# Antibody Fv designs against a Bacillota Zn-dependent hydrolase

The target was a Zn-dependent hydrolase from Bacillota, possibly a single domain of it.

Target sequence: MIVVVSINMKEFKIAAGPDIISRGFVYMRESGDLISEAQVLISKHLEKVLERKTNQWSEIKNEITETLAPFLYERTKRRPMILPIIMEI

Starting Fv, numbered sequentially along each chain: VH: EVQLQQSGGELAKPGASVKMSCKSSGYTFTDHYMHWAKQAAGAGLEWIGYIQPKNGLTAYNAAFKGKATLAADKSSSTAYMAAAALTSEDSAVYYCAREQNFALAYWGQGTTLTVSS VL: DVLMTQAPLTLPVSLGDQASISCRSSQAYVFSNGIEYLEWYLQKPGQSPALLIYKASNRASGVPDRFSGSGSGTDFTLKISRVEAEDLGVYYCFQDNLLTMTFGGGTKLEIK

Modelled complex:
Amino acid sequence: MIVVVSINMKEFKIAAGPDIISRGFVYMRESGDLISEAQVLISKHLEKVLERKTNQWSEIKNEITETLAPFLYERTKRRPMILPIIMEI
Amino acid sequence: EVQLQQSGGELAKPGASVKMSCKSSGYTFTDHYMHWAKQAAGAGLEWIGYIQPKNGLTAYNAAFKGKATLAADKSSSTAYMAAAALTSEDSAVYYCAREQNFALAYWGQGTTLTVSS
Amino acid sequence: DVLMTQAPLTLPVSLGDQASISCRSSQAYVFSNGIEYLEWYLQKPGQSPALLIYKASNRASGVPDRFSGSGSGTDFTLKISRVEAEDLGVYYCFQDNLLTMTFGGGTKLEIK
């Protein structure tokens, strides 16, 4: 599962995304709701992280993984590999 | 000045649908989450959900999944809440509220929905 | 699913009294930054709700300093040091847990 997000590091705000690309992990009708909820979860979580005004990419990537992994496990009982991709603007 | 102007009161029959609006002014509509809340007569506030107008992403209270649908129109700076399969239990005042600094800092005046039996 | 319990449900006071309203959540939510996203709102009779306190203890713009919020974890308190007539109404606590948000049941502050 790939998570792509663009961050404006001058304003410490999400500029685009998060976008989630999931190949073969979830294909059910409920998967649309799952992906949408994951996007919202990541958005709100990152906005709270960015209140610290950090520009540490590894910290931001870790926060994405640490938030998303428990959510996916609770909903699907699976632990997919999560690859966060941060684009700086 | 930030303002949230909600649409006028609605009278609906059971089983019908309604769509109410929350028109924003005085800020950049796409920069802030819009929340919706319900308050039945004599009752407390109940959170319905929020929408991120920039990209249309939504989150809902589980009690309102399948009942409420949130939308945003960036061109008119207007948020919408639709409700379907109305019953008398949907009769309430509905508020929109704009998030700022993770809190509901600005509230609309409310839209009264009455579902007749 | 988080349950927010407020006490008391009704708080009769005389003008000038100190008032204390509690909010207890069934589940603590402390974000990784150490901040507790807990708010207090006042709904005056016939009006929309208005923000009083955010992040547990910060007063919103224009809120008098007689209002103070405190607490952490599952237990939060709103205090009014000297109640004025304009403070009457229903007080709600509200917890932000990212995907889910929950109002408390409300506390009505009224003149006895």

None of these antibodies was made or assayed, so all structures and binding effects are predictions.

## Design 1

The swaps were heavy-chain Tyr33→Met and Leu57→Ile. Tyr33 had packed against target Lys44 and Glu47, hydrogen-bonding to the latter, while Leu57 touched Gln39 and Val40. Predicted binding was sharply reduced, with no reliable placement of the antibody. Losing the tyrosine's ring and hydroxyl was a plausible cause.

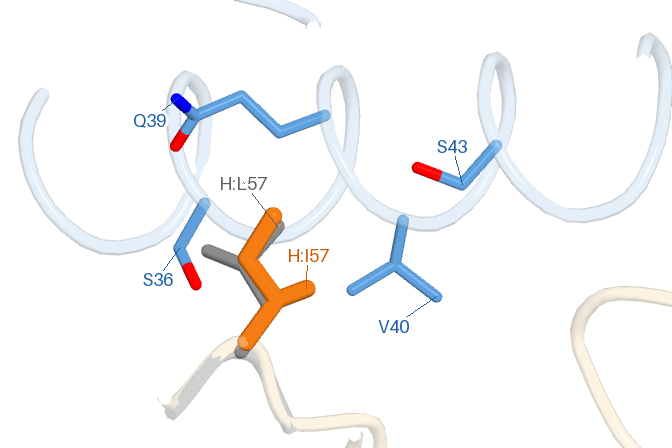
Heavy-chain Leu57→Ile on the earlier pose near target Gln39 and Val40, with the old side chain gray, the new one orange and target residues blue. Only one of the repeated predictions is pictured each time, with dashes for its possible hydrogen bonds; the text goes by what most predictions agree on, which may be fewer bonds.

## Design 2

Heavy-chain Phe102→Glu came with light-chain Tyr37→Gln. Phe102 had lain against target Glu47, Lys48 and Glu51; Tyr37 had packed on Lys48 and hydrogen-bonded to Glu51. The design scored far below the start, and its binding mode was uncertain. Removing both rings and adding a negative charge beside two glutamates probably hurt.

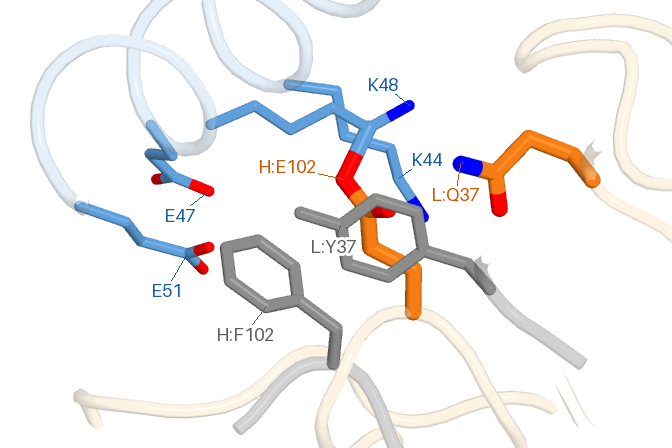
Heavy-chain Phe102→Glu and light-chain Tyr37→Gln beside target Glu47, Lys48 and Glu51.

## Design 3

This design carried heavy-chain Leu57→Phe and Asn101→Ile. Leu57 had rested on target Gln39 and Val40, whereas Asn101 had no stable contact. It was a much poorer predicted binder, without a trustworthy pose. The contacts did not explain why.

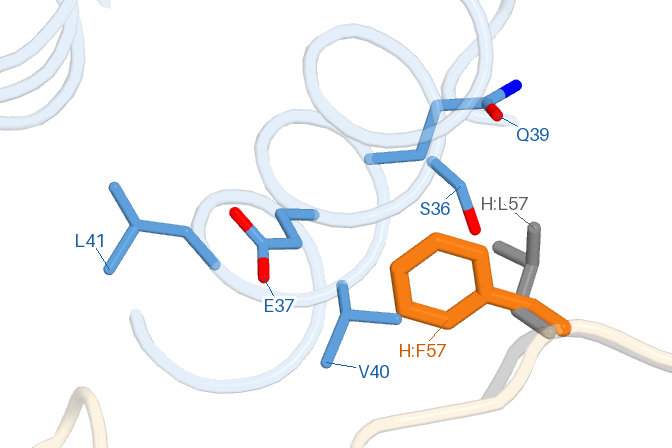
Heavy-chain Leu57→Phe on the earlier pose, near target Gln39 and Val40.

## Design 4

Light-chain Phe31→Leu and Tyr37→Phe changed two CDR-L1 aromatics. Phe31 had covered target His45, Lys48 and Val49, and Tyr37 had contacted Lys48 and Glu51. The variant was predicted to bind far more weakly and could not be placed reliably. A smaller side chain at 31 and the missing hydroxyl at 37 may both have contributed.

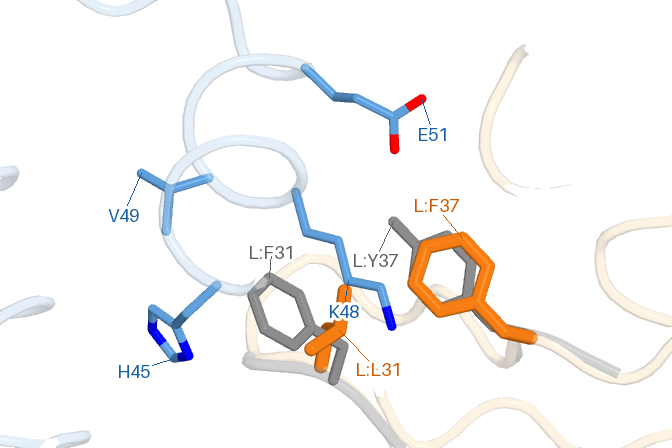
Light-chain Phe31→Leu and Tyr37→Phe on the earlier pose, with target His45, Lys48, Val49 and Glu51.

## Design 5

Heavy-chain Tyr33→Gly joined light-chain Tyr29→Phe, Lys55→Ile and Leu99→Gln. Tyr33 had engaged target Lys44 and Glu47, Tyr29 had grazed Lys48, Lys55 had formed a salt bridge with Glu51, and Leu99 had packed against Val40, Leu41 and Phe71. Predicted binding was greatly reduced, leaving no credible pose. Packing and polar contacts were probably sacrificed together.

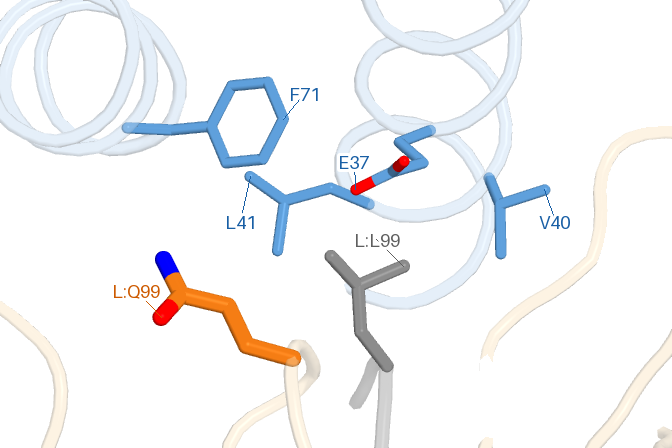
Light-chain Leu99→Gln near target Val40, Leu41 and Phe71.

## Design 6

Light-chain Tyr29→Pro and Tyr37→Trp replaced a marginal contact with target Lys48 and the tyrosine spanning Lys48 and Glu51. This design scored below the start. Pro29 made no lasting contact, and Trp37 kept the Lys48 packing without the Glu51 hydrogen bond. That missing bond, or a proline-stiffened loop, could explain the decline.

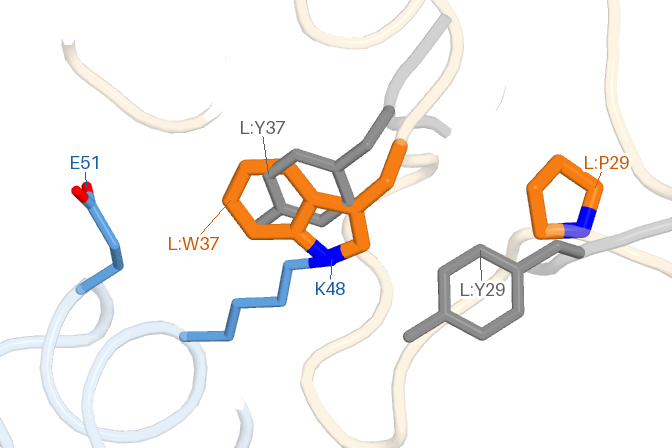
Light-chain Tyr37→Trp and Tyr29→Pro with target Lys48 and Glu51.

## Design 7

Light-chain Tyr37→Gln was paired with Asp96→Trp. Tyr37 had touched target Lys48 and Glu51, and Asp96 in CDR-L3 had salt-bridged both Lys44 and Lys48. The result was a far poorer predicted binder with no dependable pose. A bulky neutral ring at 96 presumably could not stand in for the charge shared by those lysines.

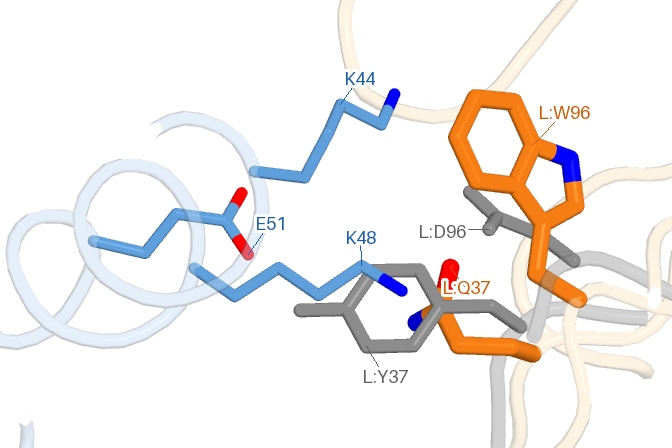
Light-chain Asp96→Trp and Tyr37→Gln on the earlier pose, near target Lys44, Lys48 and Glu51.

## Design 8

Heavy-chain Tyr50→Arg and light-chain Leu99→Glu came next. Tyr50 had packed against target Val40 and Lys44, and Leu99 against Val40, Leu41 and Phe71. The design scored far below the start, its position unresolved. Both swaps put charges against a hydrophobic patch, a likely mismatch.

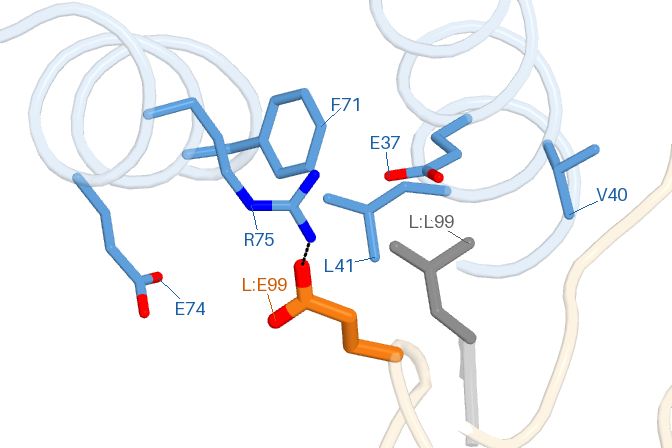
Light-chain Leu99→Glu beside target Val40, Leu41 and Phe71.

## Design 9

Light-chain Phe31→Leu and Tyr37→Leu replaced the rings flanking target Lys48. Predicted binding was heavily reduced, and no convincing complex formed. The leucines probably covered less of the lysine's long aliphatic stem, and neither could hydrogen-bond to target Glu51.

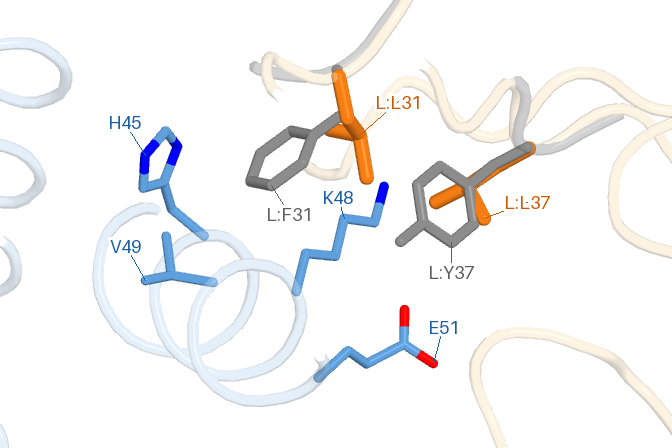
Light-chain Phe31→Leu and Tyr37→Leu on the earlier pose, around target Lys48 and Glu51.

## Design 10

Light-chain Tyr37→Leu accompanied Leu99→Gly, altering the contacts with target Lys48 and Glu51 and with Val40, Leu41 and Phe71, respectively. The variant was predicted to bind much more weakly, with no settled pose. Glycine likely left the hydrophobic patch uncovered, on top of losing the tyrosine.

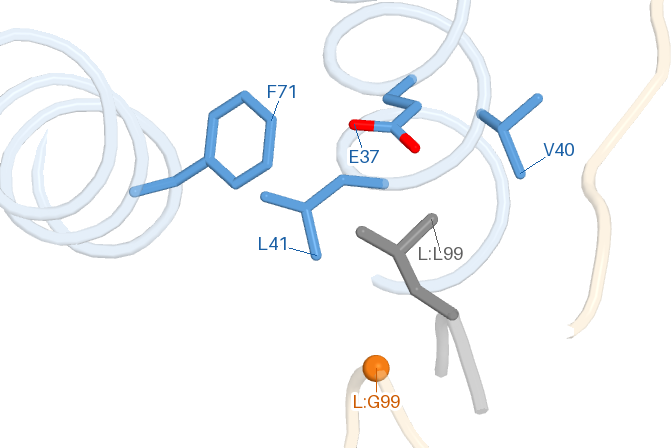
Light-chain Leu99→Gly on the earlier pose, facing target Val40, Leu41 and Phe71.

## Design 11

The swaps were heavy-chain Tyr50→Phe and light-chain Leu99→His. Both old residues had touched target Val40, with Tyr50 also on Lys44 and Leu99 on Leu41 and Phe71. Predicted binding was improved, and this became the working design.

Phe50 added target Leu41 to its contacts, while His99 packed against Pro70, Phe71 and Glu74 and hydrogen-bonded to Glu74. Heavy-chain Gln52, Ala59 and Tyr60 also gained contacts. Plausibly, phenylalanine suited the hydrophobic patch and histidine its polar rim, though neither was tried alone.

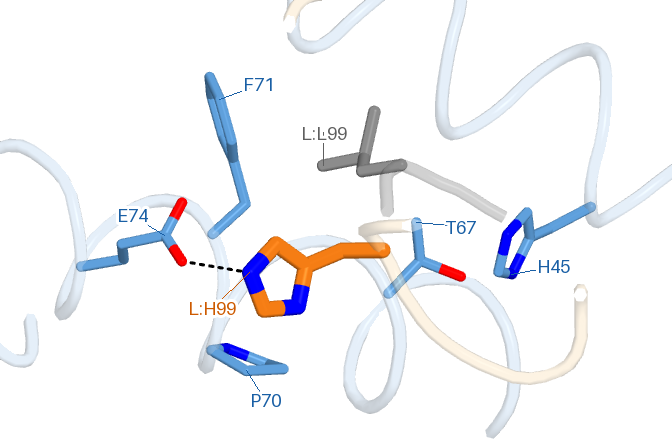
Light-chain Leu99→His near target Pro70, Phe71 and Glu74, with the old binder laid onto the new pose.

## Design 12

Heavy-chain Phe102→Trp was combined with light-chain Asn33→Trp. Phe102 had packed on target Glu47, Lys48 and Glu51; Asn33 had touched Arg52 and hydrogen-bonded to the Lys48 backbone. It scored below the working design.

Trp102 kept the same partners, and light-chain Trp33 spread over target His45, Lys48, Val49 and Arg52. However, the pose shifted, and heavy-chain Phe50 and Ala59 lost target Leu41, which may have outweighed the added packing.

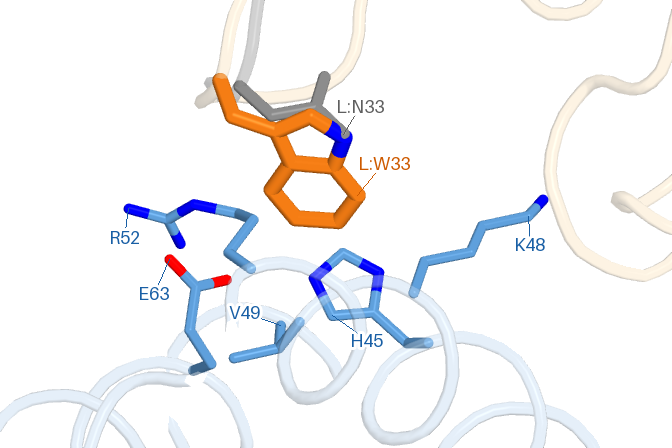
Light-chain Asn33→Trp near target His45, Lys48, Val49 and Arg52, with the old binder laid onto the new pose.

## Design 13

Heavy-chain Phe102→Trp returned, now with light-chain Phe31→Arg. Phe102 had contacted target Glu47, Lys48 and Glu51, and Phe31 had contacted His45, Lys48, Val49 and Glu63. This was a better predicted binder and took over as the working design.

Trp102 added packing on target Lys44 and a hydrogen bond to Glu51. Arg31 salt-bridged Glu63, packed on Glu66 and hydrogen-bonded to Thr67. Both seemed to answer acidic surface with hydrogen-bond donors that phenylalanine lacks.

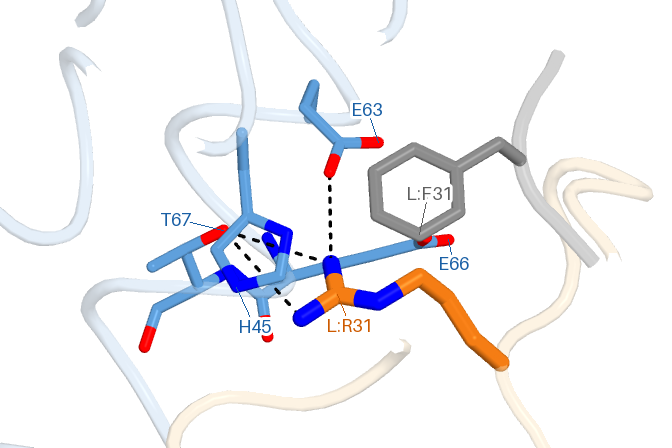
Light-chain Phe31→Arg near target Glu63, Glu66 and Thr67, with the old binder laid onto the new pose.

## Design 14

Heavy-chain Thr58→Ala joined light-chain Asn33→Trp, Asn97→Ile and Leu98→Asn. Thr58 had only brushed target Glu37 and Val40, as Asn33 had Arg52 and Asn97 had His45. Leu98's backbone had hydrogen-bonded to His45. The variant was predicted to bind more tightly, and all four swaps entered the working design.

Light-chain Trp33 packed against target Val49 and Arg52, and Asn98 kept the backbone bond while reaching Glu66. Ala58 stayed marginal, and Ile97 made no persistent contact. Trp33 may have fitted better than in design 12 because neighboring Phe31 had been replaced, but its contribution was not isolated.

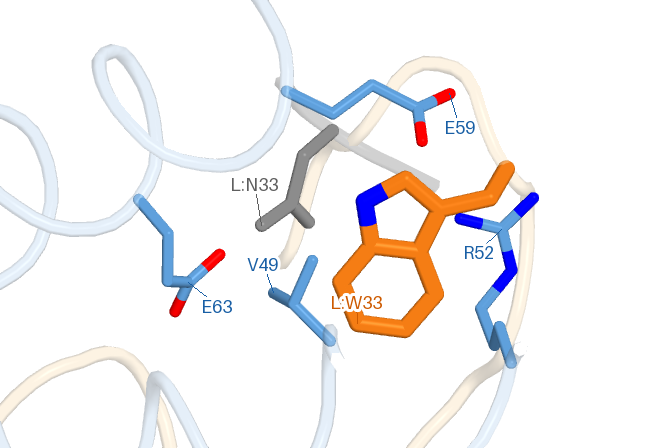
Light-chain Asn33→Trp near target Val49 and Arg52, with the old binder laid onto the new pose.

## Design 15

Heavy-chain Tyr33→Ile and Glu99→Ser changed two partners of target Lys44. Tyr33 had packed on it and on Glu47, to which it also hydrogen-bonded, and Glu99 had supplied a salt bridge. Predicted binding was strongly reduced. Ile33 touched only Lys44 and Ser99 lost steady contact, suggesting that packing could not replace the polar interactions.

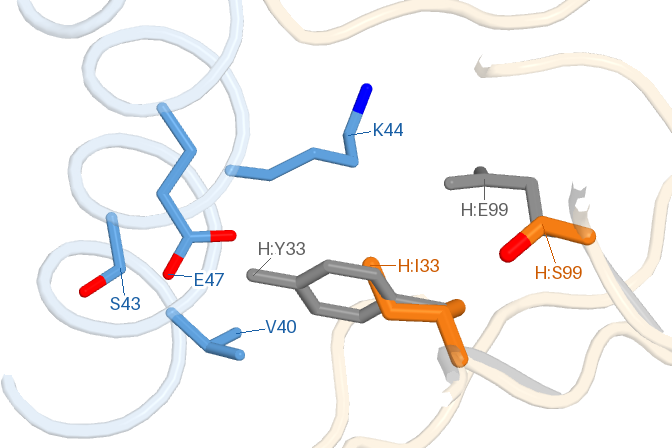
Heavy-chain Tyr33→Ile and Glu99→Ser near target Lys44 and Glu47.

## Design 16

Heavy-chain Phe50→Tyr and light-chain Arg31→Phe restored two starting residues. Phe50 had packed against target Val40, Leu41 and Lys44, and Arg31 had engaged Glu63 and Glu66. The design was a poorer predicted binder. Tyr50 lost Leu41, Phe31 packed only on His45, and light-chain Asp96 lost its bridge to Lys44. Those losses, with that of the Glu63 salt bridge, probably accounted for it.

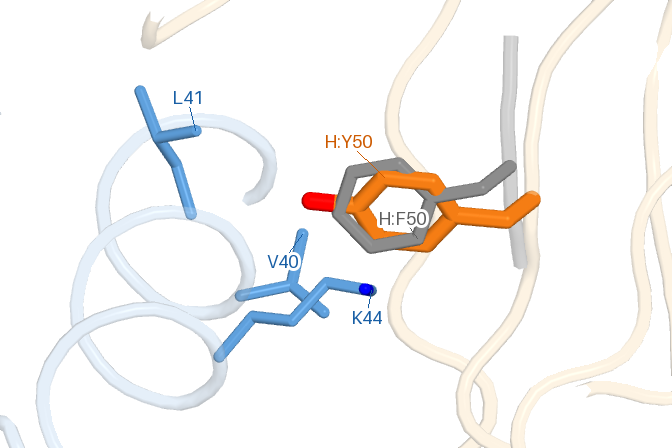
Heavy-chain Phe50→Tyr beside target Val40, Leu41 and Lys44.

## Design 17

The swaps were heavy-chain Ala58→Val and Trp102→Tyr. Ala58 had skimmed target Glu37 and Val40; Trp102 had packed on Glu47, Lys48 and Glu51, hydrogen-bonding to Glu51. It scored below the working design. Val58 remained peripheral, and Tyr102 kept the packing but bonded to the Glu47 backbone instead. That trade may have cost binding, as may the packing that heavy-chain Tyr60 and Lys65 lost on target Glu37.

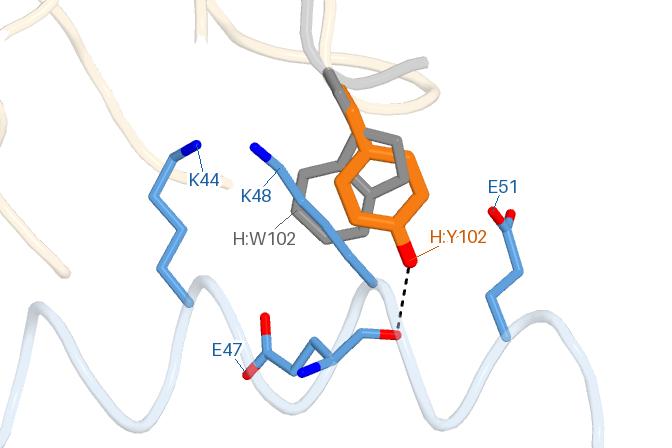
Heavy-chain Trp102→Tyr near target Glu47, Lys48 and Glu51.

## Design 18

Heavy-chain Phe50→Arg came with light-chain His99→Trp. Phe50 had covered target Val40, Leu41 and Lys44. His99 had packed on Leu41, Pro70 and Phe71, hydrogen-bonding to Glu74 and the Phe71 backbone. The variant was predicted to bind far more weakly and had no reliable pose. As in design 8, arginine probably suited neither the hydrophobic patch nor Lys44, and tryptophan may have been too large.

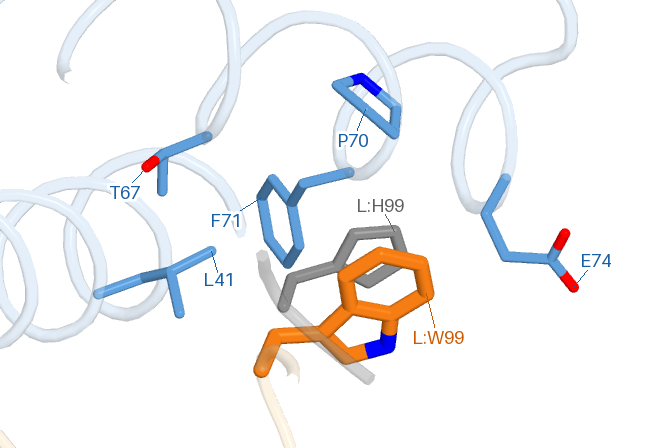
Light-chain His99→Trp near target Leu41, Pro70, Phe71 and Glu74.

## What the target wants

Design 14 was the best overall, a far better predicted binder than the start, with a confidently modelled interface. It carried heavy-chain Tyr50→Phe, Thr58→Ala and Phe102→Trp, and light-chain Phe31→Arg, Asn33→Trp, Asn97→Ile, Leu98→Asn and Leu99→His.

Its sequence: VH: EVQLQQSGGELAKPGASVKMSCKSSGYTFTDHYMHWAKQAAGAGLEWIGFIQPKNGLAAYNAAFKGKATLAADKSSSTAYMAAAALTSEDSAVYYCAREQNWALAYWGQGTTLTVSS VL: DVLMTQAPLTLPVSLGDQASISCRSSQAYVRSWGIEYLEWYLQKPGQSPALLIYKASNRASGVPDRFSGSGSGTDFTLKISRVEAEDLGVYYCFQDINHTMTFGGGTKLEIK

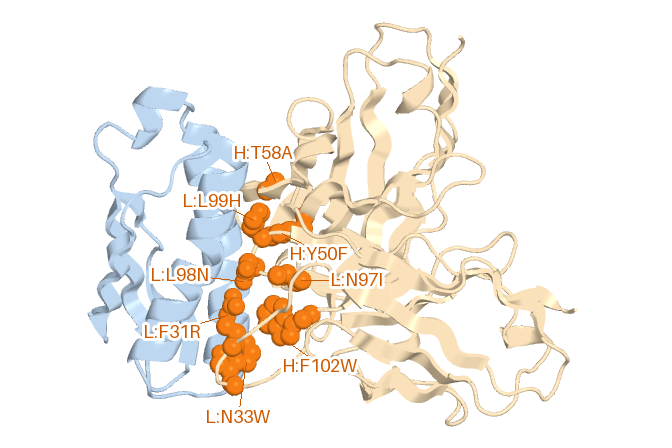
The final complex, with the target pale blue, the binder pale orange and side chains that differ from the start as orange spheres.

Swaps always came in groups, so preferences at single positions are inferred. At the center of this helical site, the predictions favor acids at heavy-chain 99 and light-chain 96 to pair with target Lys44 and Lys48. Around them, they favor aromatics able to donate hydrogen bonds: heavy-chain Tyr33 toward target Glu47, heavy-chain Trp102 toward Glu51, and light-chain Tyr37 lying against Lys48.

On the target's Val40, Leu41 and Phe71 patch, they favor a nonpolar ring at heavy-chain 50 and histidine at light-chain 99, which also reaches Glu74. At the other edge, they favor light-chain Arg31 against target Glu63 and, in its company, Trp33 over Val49 and Arg52.

The predictions argue against charged residues on the hydrophobic patch, an acid at heavy-chain 102, removing the lysines' acidic partners, and replacing heavy-chain Tyr33 or light-chain Tyr37.